# Side-chain swaps in a minibinder against a NUMOD4 domain-containing protein

The target was a NUMOD4 domain-containing protein from Culicoidibacter larvae, or possibly one domain of it: MNMEIWKKIPGLDVTYEASNTGKIQRQYRSKDKLLTGYHKRGKKVVKVKRQGKMVETSWSKLVWSAFNGPIPEGGYVRRKNCRLGYELDNLILLSNKQNGKMFGGLQKKADIVVYESDQEQRFFISARSAGRYLHLSYQTVLDTINNKIKKPIYPLRKATFEERQGIVGMVRQSRGINYIEE

The starting design was a 73-residue minibinder: HMTKKEKIKELLSSSIESLKSILSNVNELYGFVVSAMEEDNDVFLKNIKEDLEKIRNDIDDAIYELMDILDML

The predicted pose of the binder on its target:
Amino acid sequence: MNMEIWKKIPGLDVTYEASNTGKIQRQYRSKDKLLTGYHKRGKKVVKVKRQGKMVETSWSKLVWSAFNGPIPEGGYVRRKNCRLGYELDNLILLSNKQNGKMFGGLQKKADIVVYESDQEQRFFISARSAGRYLHLSYQTVLDTINNKIKKPIYPLRKATFEERQGIVGMVRQSRGINYIEE
Amino acid sequence: HMTKKEKIKELLSSSIESLKSILSNVNELYGFVVSAMEEDNDVFLKNIKEDLEKIRNDIDDAIYELMDILDML
Repeated sequence: MNMEIWKKIPGLDVTYEASNTGKIQRQYRSKDKLLTGYHKRGKKVVKVKRQGKMVETSWSKLVWSAFNGPIPEGGYVRRKNCRLGYELDNLILLSNKQNGKMFGGLQKKADIVVYESDQEQRFFISARSAGRYLHLSYQTVLDTINNKIKKPIYPLRKATFEERQGIVGMVRQSRGINYIEE
Repeated sequence: HMTKKEKIKELLSSSIESLKSILSNVNELYGFVVSAMEEDNDVFLKNIKEDLEKIRNDIDDAIYELMDILDML
């Protein structure tokens, strides 16, 4: 049984807390209110008190920031799996650059490239995007994932069929995700 | 005979109960819209569903703000 942990969401006018199970509550004088939120164009949001105003804010951002601190400029938070909830383990921080490259350029026949180490798994929609991110030539990426290099320095491989199917489904449904698995 | 403070508390309590009654009606409407969506995949019903979610949230926020004021007294 996973223990439910609550942490304070930074930068708000009154006390809000989020749990690792994806709940959010606000403190009042005599009681706490468990927030429900609502959907706007398919995204879960809620109004929170910040700088004297009630500001509509992403549910994902609130949960993530309680555990990881303020969101960097240009970043946003999404669910890793859009069929699951807002549990901390199902949230990932993305930059606008990563989101645009990951899903805006997905091609029907392009090989999806996986960078896979003991600490990190990262997906690229093509060999060219992997090369740009990793500062490698297109041909070096191709030779590595096609096993043409005897002693490869970079832990690159092709995505499996199952992995490719998952990524294509996410692009069609939610328009972008940087999927990290352990 | 009621003091002005007692009258304020009475009006706060009455307002809270009225909002709870309205929230109950909105919840019933929400349930009906969801049920109708199961029969007809209508984009207008989806938009109404999302609008009702926001309306429920706003009513619930108002209830808690009034309760917090009542607790101040």

The binder's second helix initially lay along target strands and loops rich in basic and aromatic residues. Binder E50 and E53 faced the target stretch from Y38 to G42, a central group of aspartates met target K33 and K47, and the end of the helix reached target R26 to K31. All structures and outcomes here were predictions, and none was tested by experiment. Each mutant was made from, and compared with, the best design so far, called the template.

(1) The first mutant combined D58→E and D60→Y. D58 had formed a salt bridge with target K47, while D60 lay against target K33 and paired with its charge. Computed binding went down sharply, and the binder could not be placed reliably. Removing a charge beside K33 may have contributed, as may lengthening the acid beside K47.

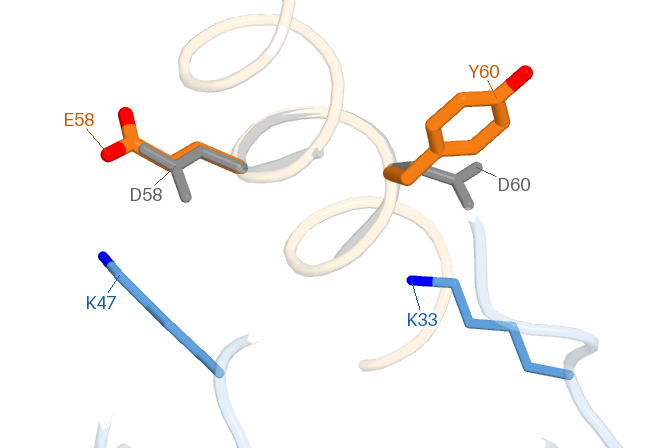
D58→E and D60→Y are overlaid on the template's pose near target K33 and K47, with old side chains in gray, new ones in orange and target residues in blue. The close-ups each come from a single predicted structure, whose polar contacts are dashed; the text counts only contacts that most of the models share.

(2) K54→R was paired with R56→K. K54 had rested on target Y38, close to the like charge of target K47, whereas R56 had no lasting contact. The mutant outperformed the start in silico and became the template. R54 still met Y38 but no longer came close to K47, and K56 stayed unengaged. Reduced repulsion was a plausible reason, although neither swap was tested alone.

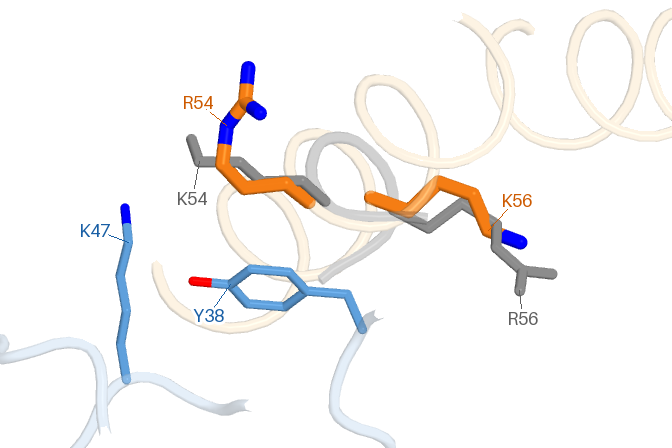
K54→R and R56→K are shown with target Y38 and K47.

(3) E65→Y and D68→V replaced acids near the end of the helix. E65 had paired with target R26; D68 had touched target Y28 and held target R29 through a salt bridge and backbone hydrogen bonding. The modelled interaction became much weaker, with no dependable pose. Valine cannot reproduce the polar bonds to R29, which probably mattered, though the tyrosine may also have interfered.

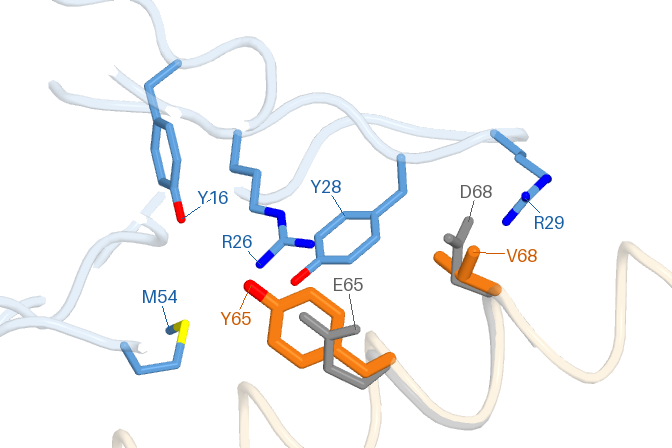
E65→Y and D68→V are overlaid on the template's pose beside target R26, Y28 and R29.

(4) This mutant carried E53→I and D61→F. E53 had leaned on target Y38 and hydrogen-bonded to the backbone and side chain of target H39, while D61 paired with target K33. The combination was predicted to be very harmful. The binder shifted, with I53 against target T36 and Y38 and F61 against target L35, K47 and M54. Binder E50 also lost its bond to the target R41 backbone. The new contacts apparently could not replace the original polar network.

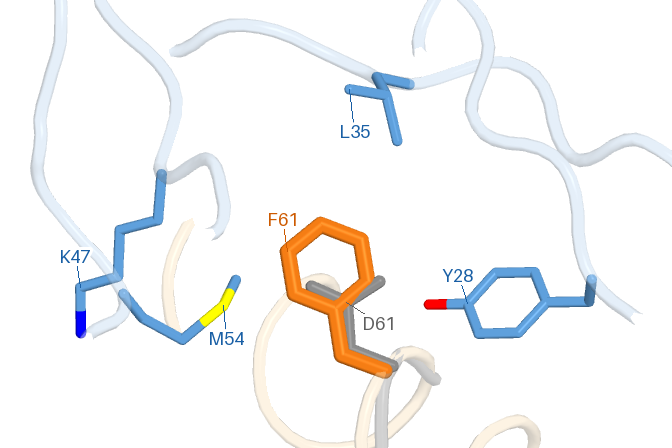
D61→F is shown among target Y28, L35, K47 and M54, with the template overlaid on the new pose.

(5) E50→D accompanied D60→I. E50 had lain against target H39 and K40 and hydrogen-bonded to the backbone of target R41 and G42; D60 had paired with target K33. The mutant underperformed by a wide margin in silico and yielded no trustworthy placement. Aspartate may have been too short to reach the backbone, and isoleucine offered the lysine no opposite charge.

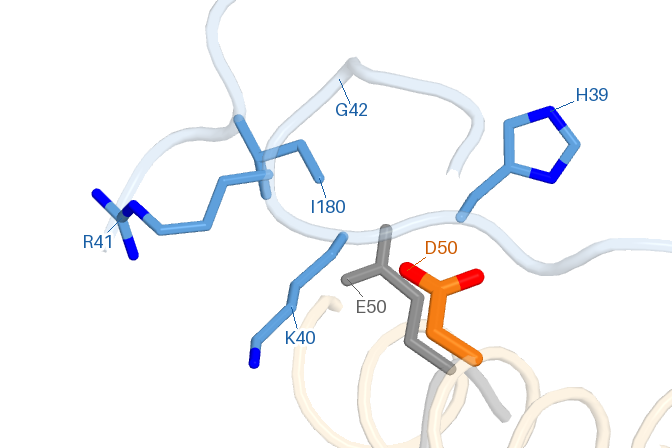
E50→D is shown with target H39, K40, R41 and G42.

(6) E50→N and E53→K changed the glutamates that bonded to the target R41–G42 backbone and to target H39, respectively. Computed binding went down. N50 made no persistent contact, and K53 kept only the contact with target Y38. This suggested that the stretch favored long acidic side chains, whose carboxylates can accept hydrogen bonds from backbone NH groups.

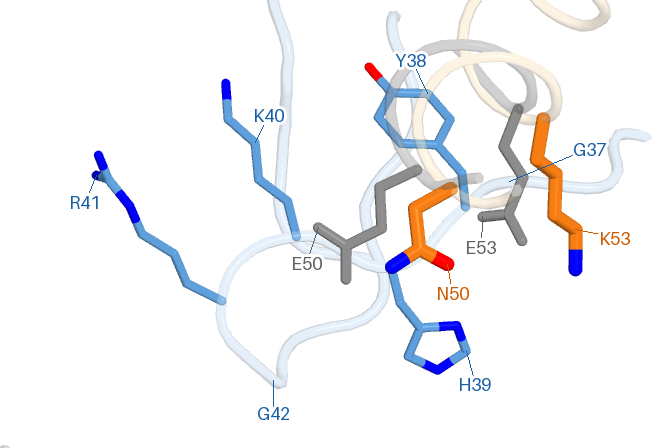
E50→N and E53→K are shown along target G37 to G42.

(7) K46→L and N47→E altered positions earlier in the helix, neither of which had touched the target consistently. The modelled interaction got stronger, and both swaps entered the template. In a shifted pose, L46 met target M170 and V171, while E47 touched M170 and formed a salt bridge with target R41. Binder V43 now reached target F123 and I167, and binder E50 also met M170. The gain probably came from extending the interface onto this hydrophobic patch, with a complementary charge beside it.

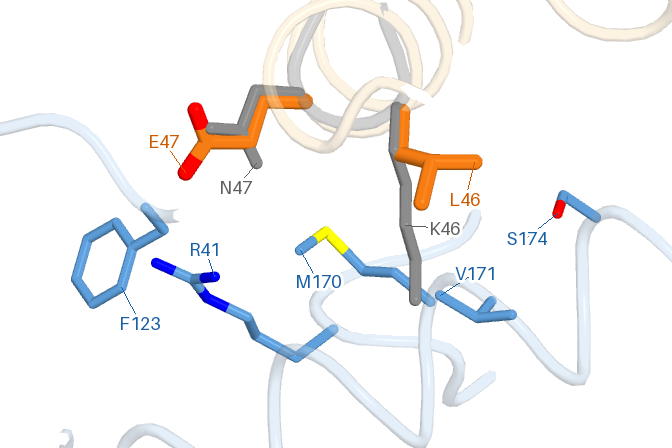
K46→L and N47→E are shown near target R41, F123, M170 and V171, with the earlier template overlaid on the new pose.

(8) E50→M was combined with N57→P. E50 had bonded to the target R41–G42 backbone, and N57 had rested on target Y38. The pair was predicted to be severely harmful. M50 retained only target M170, P57 merely grazed target K33 and Y38, and binder E53 lost its hold on Y38 and the target H39 backbone. Besides the lost hydrogen bonds, proline may have distorted the helix.

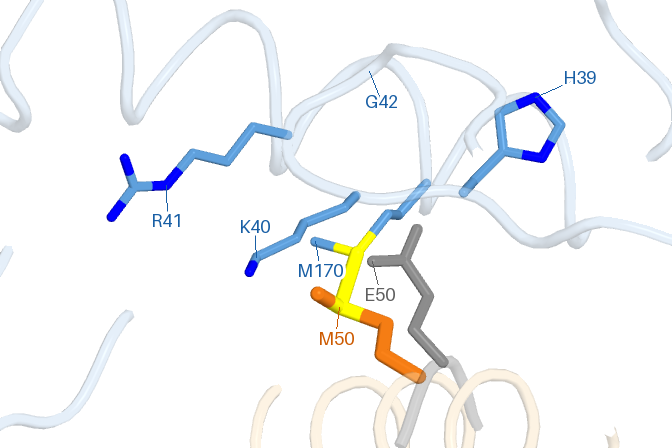
E50→M is shown with target H39 to G42 and M170.

(9) V43→I and D68→E each added a carbon. V43 had contacted target F123, I125 and I167, and D68 had engaged target Y28 and R29. The swaps were predicted to be harmless but brought no clear gain, so the template was retained. I43 additionally reached target F124, while E68 kept the bond to the R29 backbone but lost the salt bridge. Binder L46 also left target M170, so gains and losses may have cancelled.

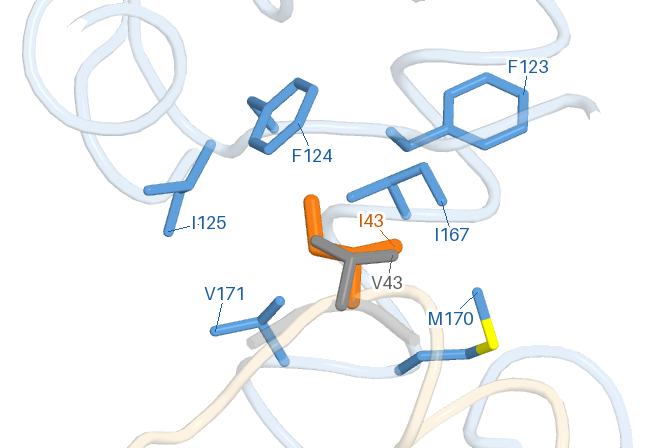
V43→I is shown with target F123, F124, I125 and I167.

(10) E50→N was tried with D61→G. E50 had sat between target H39–G42 and M170, and D61 had paired with target K33. Computed binding fell steeply. N50 touched H39 and hydrogen-bonded to target Q173 instead of the loop backbone, while G61 only brushed target Y28. Both polar attachments were gone, and glycine may also have loosened the helix.

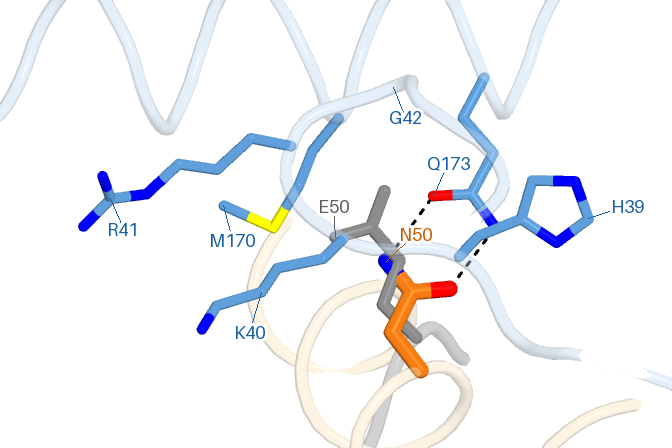
E50→N is shown with target H39 to G42, M170 and Q173.

(11) L46→F and R54→A were introduced together. L46 had contacted target M170 and V171, and R54 had lain on target Y38. The mutant underperformed the template in silico. A54 still touched Y38, but the pose moved, F46 found no stable partner, and binder V43 lost target I167. Phenylalanine may have fitted the hydrophobic patch less well than leucine, although the loss of arginine could also have counted.

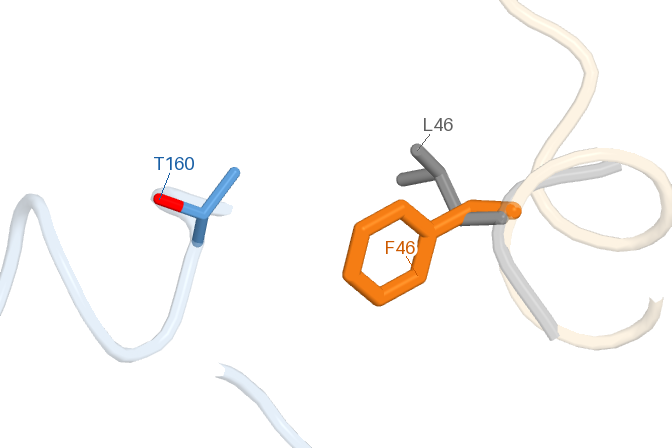
L46→F is shown with target T160, with the template overlaid on the new pose.

(12) E53→L and R54→L replaced neighbours that both touched target Y38, with E53 also bonding to target H39. The modelled interaction weakened greatly. Both leucines met Y38, but the H39 bonds vanished, the binder shifted, and its L46 left target M170 and V171. Nonpolar contact with the ring seemed insufficient to hold the helix in position.

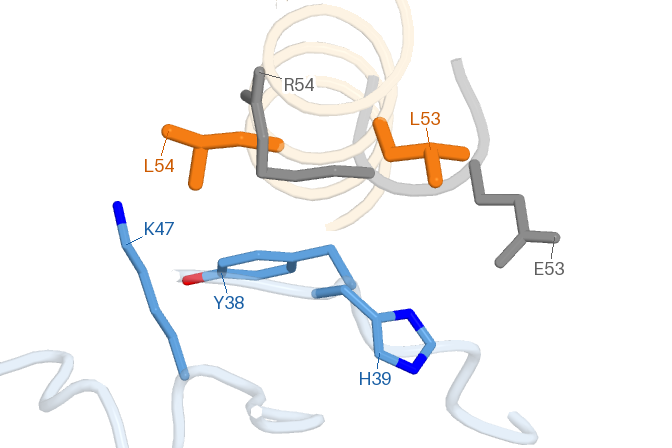
E53→L and R54→L are shown with target Y38, H39 and K47.

(13) Y64→W came with E65→D. Y64 had sat among target Y28, K31 and K33, and E65 had formed a salt bridge with target R26. The pair was predicted to be helpful and was carried forward. W64 kept the tyrosine's partners and added target D32, whereas D65 only skimmed R26 and Y28. Binder L46 lost target M170, and binder M67 lost K31. The broader ring may have outweighed these losses, but its effect was not isolated.

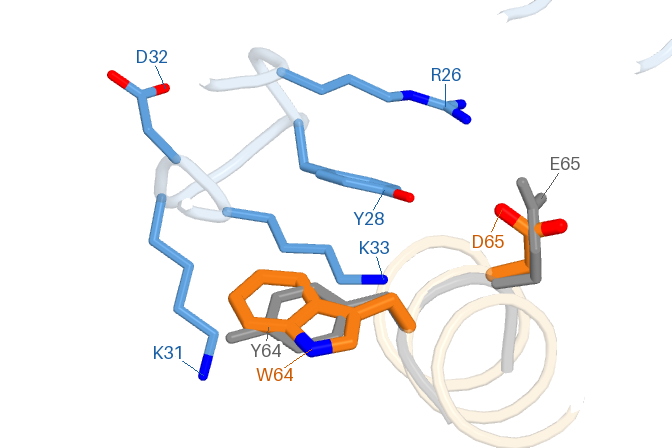
Y64→W and E65→D are shown with target R26, Y28, K31, D32 and K33.

(14) R54→Y and D61→E changed residues that had touched target Y38 and paired with target K33, respectively. Computed binding declined. Y54 stayed on Y38, while E61 switched its salt bridge to target K47. Keeping the charge may not have been enough once the longer acid changed partners, though the tyrosine could equally have been responsible.

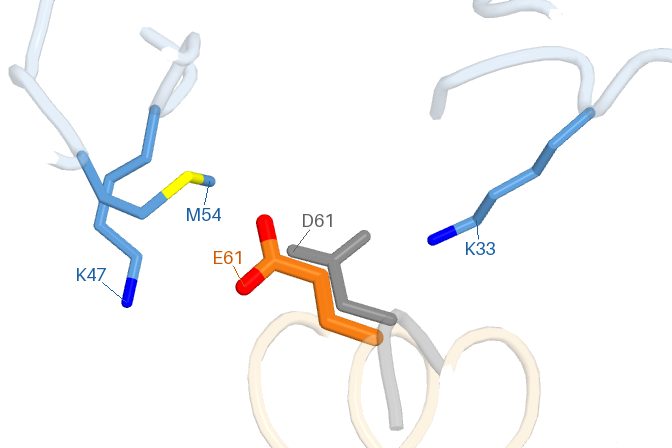
D61→E is shown with target K33, K47 and M54.

(15) R54→Y was next paired with N41→K in a binder loop. R54 had rested on target Y38, and N41 had made only glancing contact with target I125, S129 and R175. In silico, this mutant underperformed. Y54 kept Y38 and hydrogen-bonded to target K47, but K41 had no regular partner, and binder V43, L46 and E47 lost target I167, V171 and M170, respectively. A positive charge near R175 may have unsettled that end of the interface.

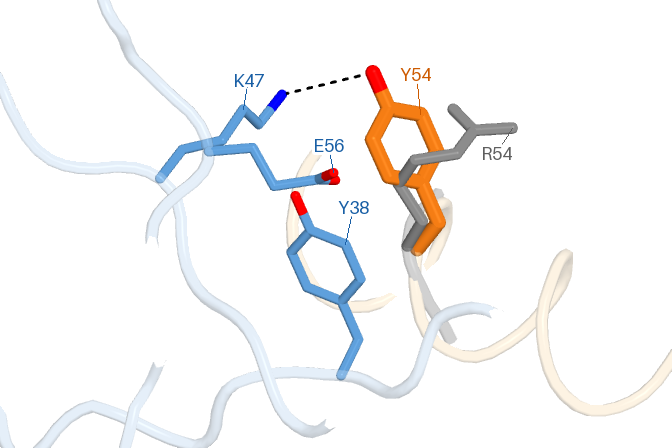
R54→Y is shown with target Y38, K47 and E56.

(16) R54→S was combined with the reversion W64→Y. R54 had contacted target Y38, and W64 had covered target Y28 and K31 to K33. The modelled interaction got weaker. S54 still touched Y38 and binder L46 regained target M170, but Y64 no longer reached target D32. The result was consistent with a preference for tryptophan at 64, arginine at 54, or both.

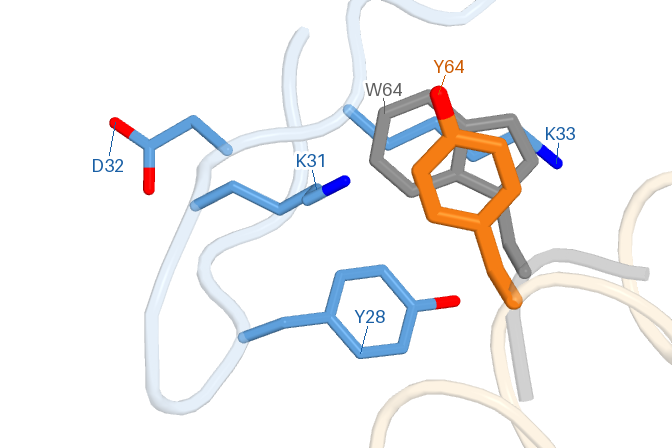
W64→Y is shown with target Y28, K31, D32 and K33.

(17) E50→L and D61→N replaced the acids that had engaged the target R41–G42 backbone and target K33. Together they were predicted to be harmful. L50 scarcely reached target H39 and I177, and N61 held K33 by a hydrogen bond in place of the salt bridge. Binder F44, E47 and E53 also lost contacts, suggesting that these acids helped seat the wider interface.

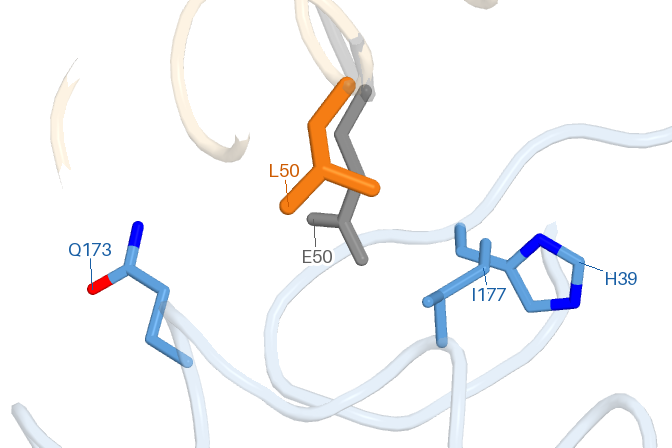
E50→L is shown near target H39, Q173 and I177, with the template overlaid on the new pose.

The best design overall was mutant 13, which carried K46→L, N47→E, K54→R, R56→K, Y64→W and E65→D: HMTKKEKIKELLSSSIESLKSILSNVNELYGFVVSAMEEDNDVFLLEIKEDLERIKNDIDDAIWDLMDILDML

It far outperformed the start in silico, and its interface was predicted with confidence. Contacts ran from a salt bridge between binder D42 and target R122 along the second helix to binder M72, which lay against target R29.

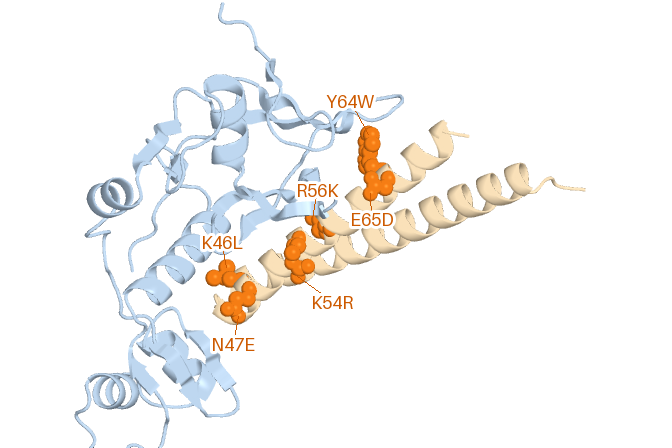
The final complex is shown with the target in pale blue, the binder in pale orange and the side chains that differ from the start as orange spheres.

Against this target, the predictions favored an acidic helix face with hydrophobic contacts toward each end. Binder E50 and E53 supplied long carboxylates for the target H39–G42 stretch, and every mutant that replaced either lost computed binding. Aspartates at binder positions 58, 60, 61 and 68 complemented target K47, K33 and R29, although glutamate at 68 appeared tolerable and the salt bridge from position 65 was dispensable.

The predictions also favored aliphatic side chains at binder 43 and 46 for the patch around target F123, I167 and V171, along with glutamate at 47, arginine at 54 beside target Y38, and tryptophan at 64 against target Y28 and K31–K33. They disfavored trading the central acids for nonpolar residues, changing those acids' length, enlarging position 46 to phenylalanine, and placing proline or glycine within the helix. Because swaps always came in pairs, each single-position preference remained an inference.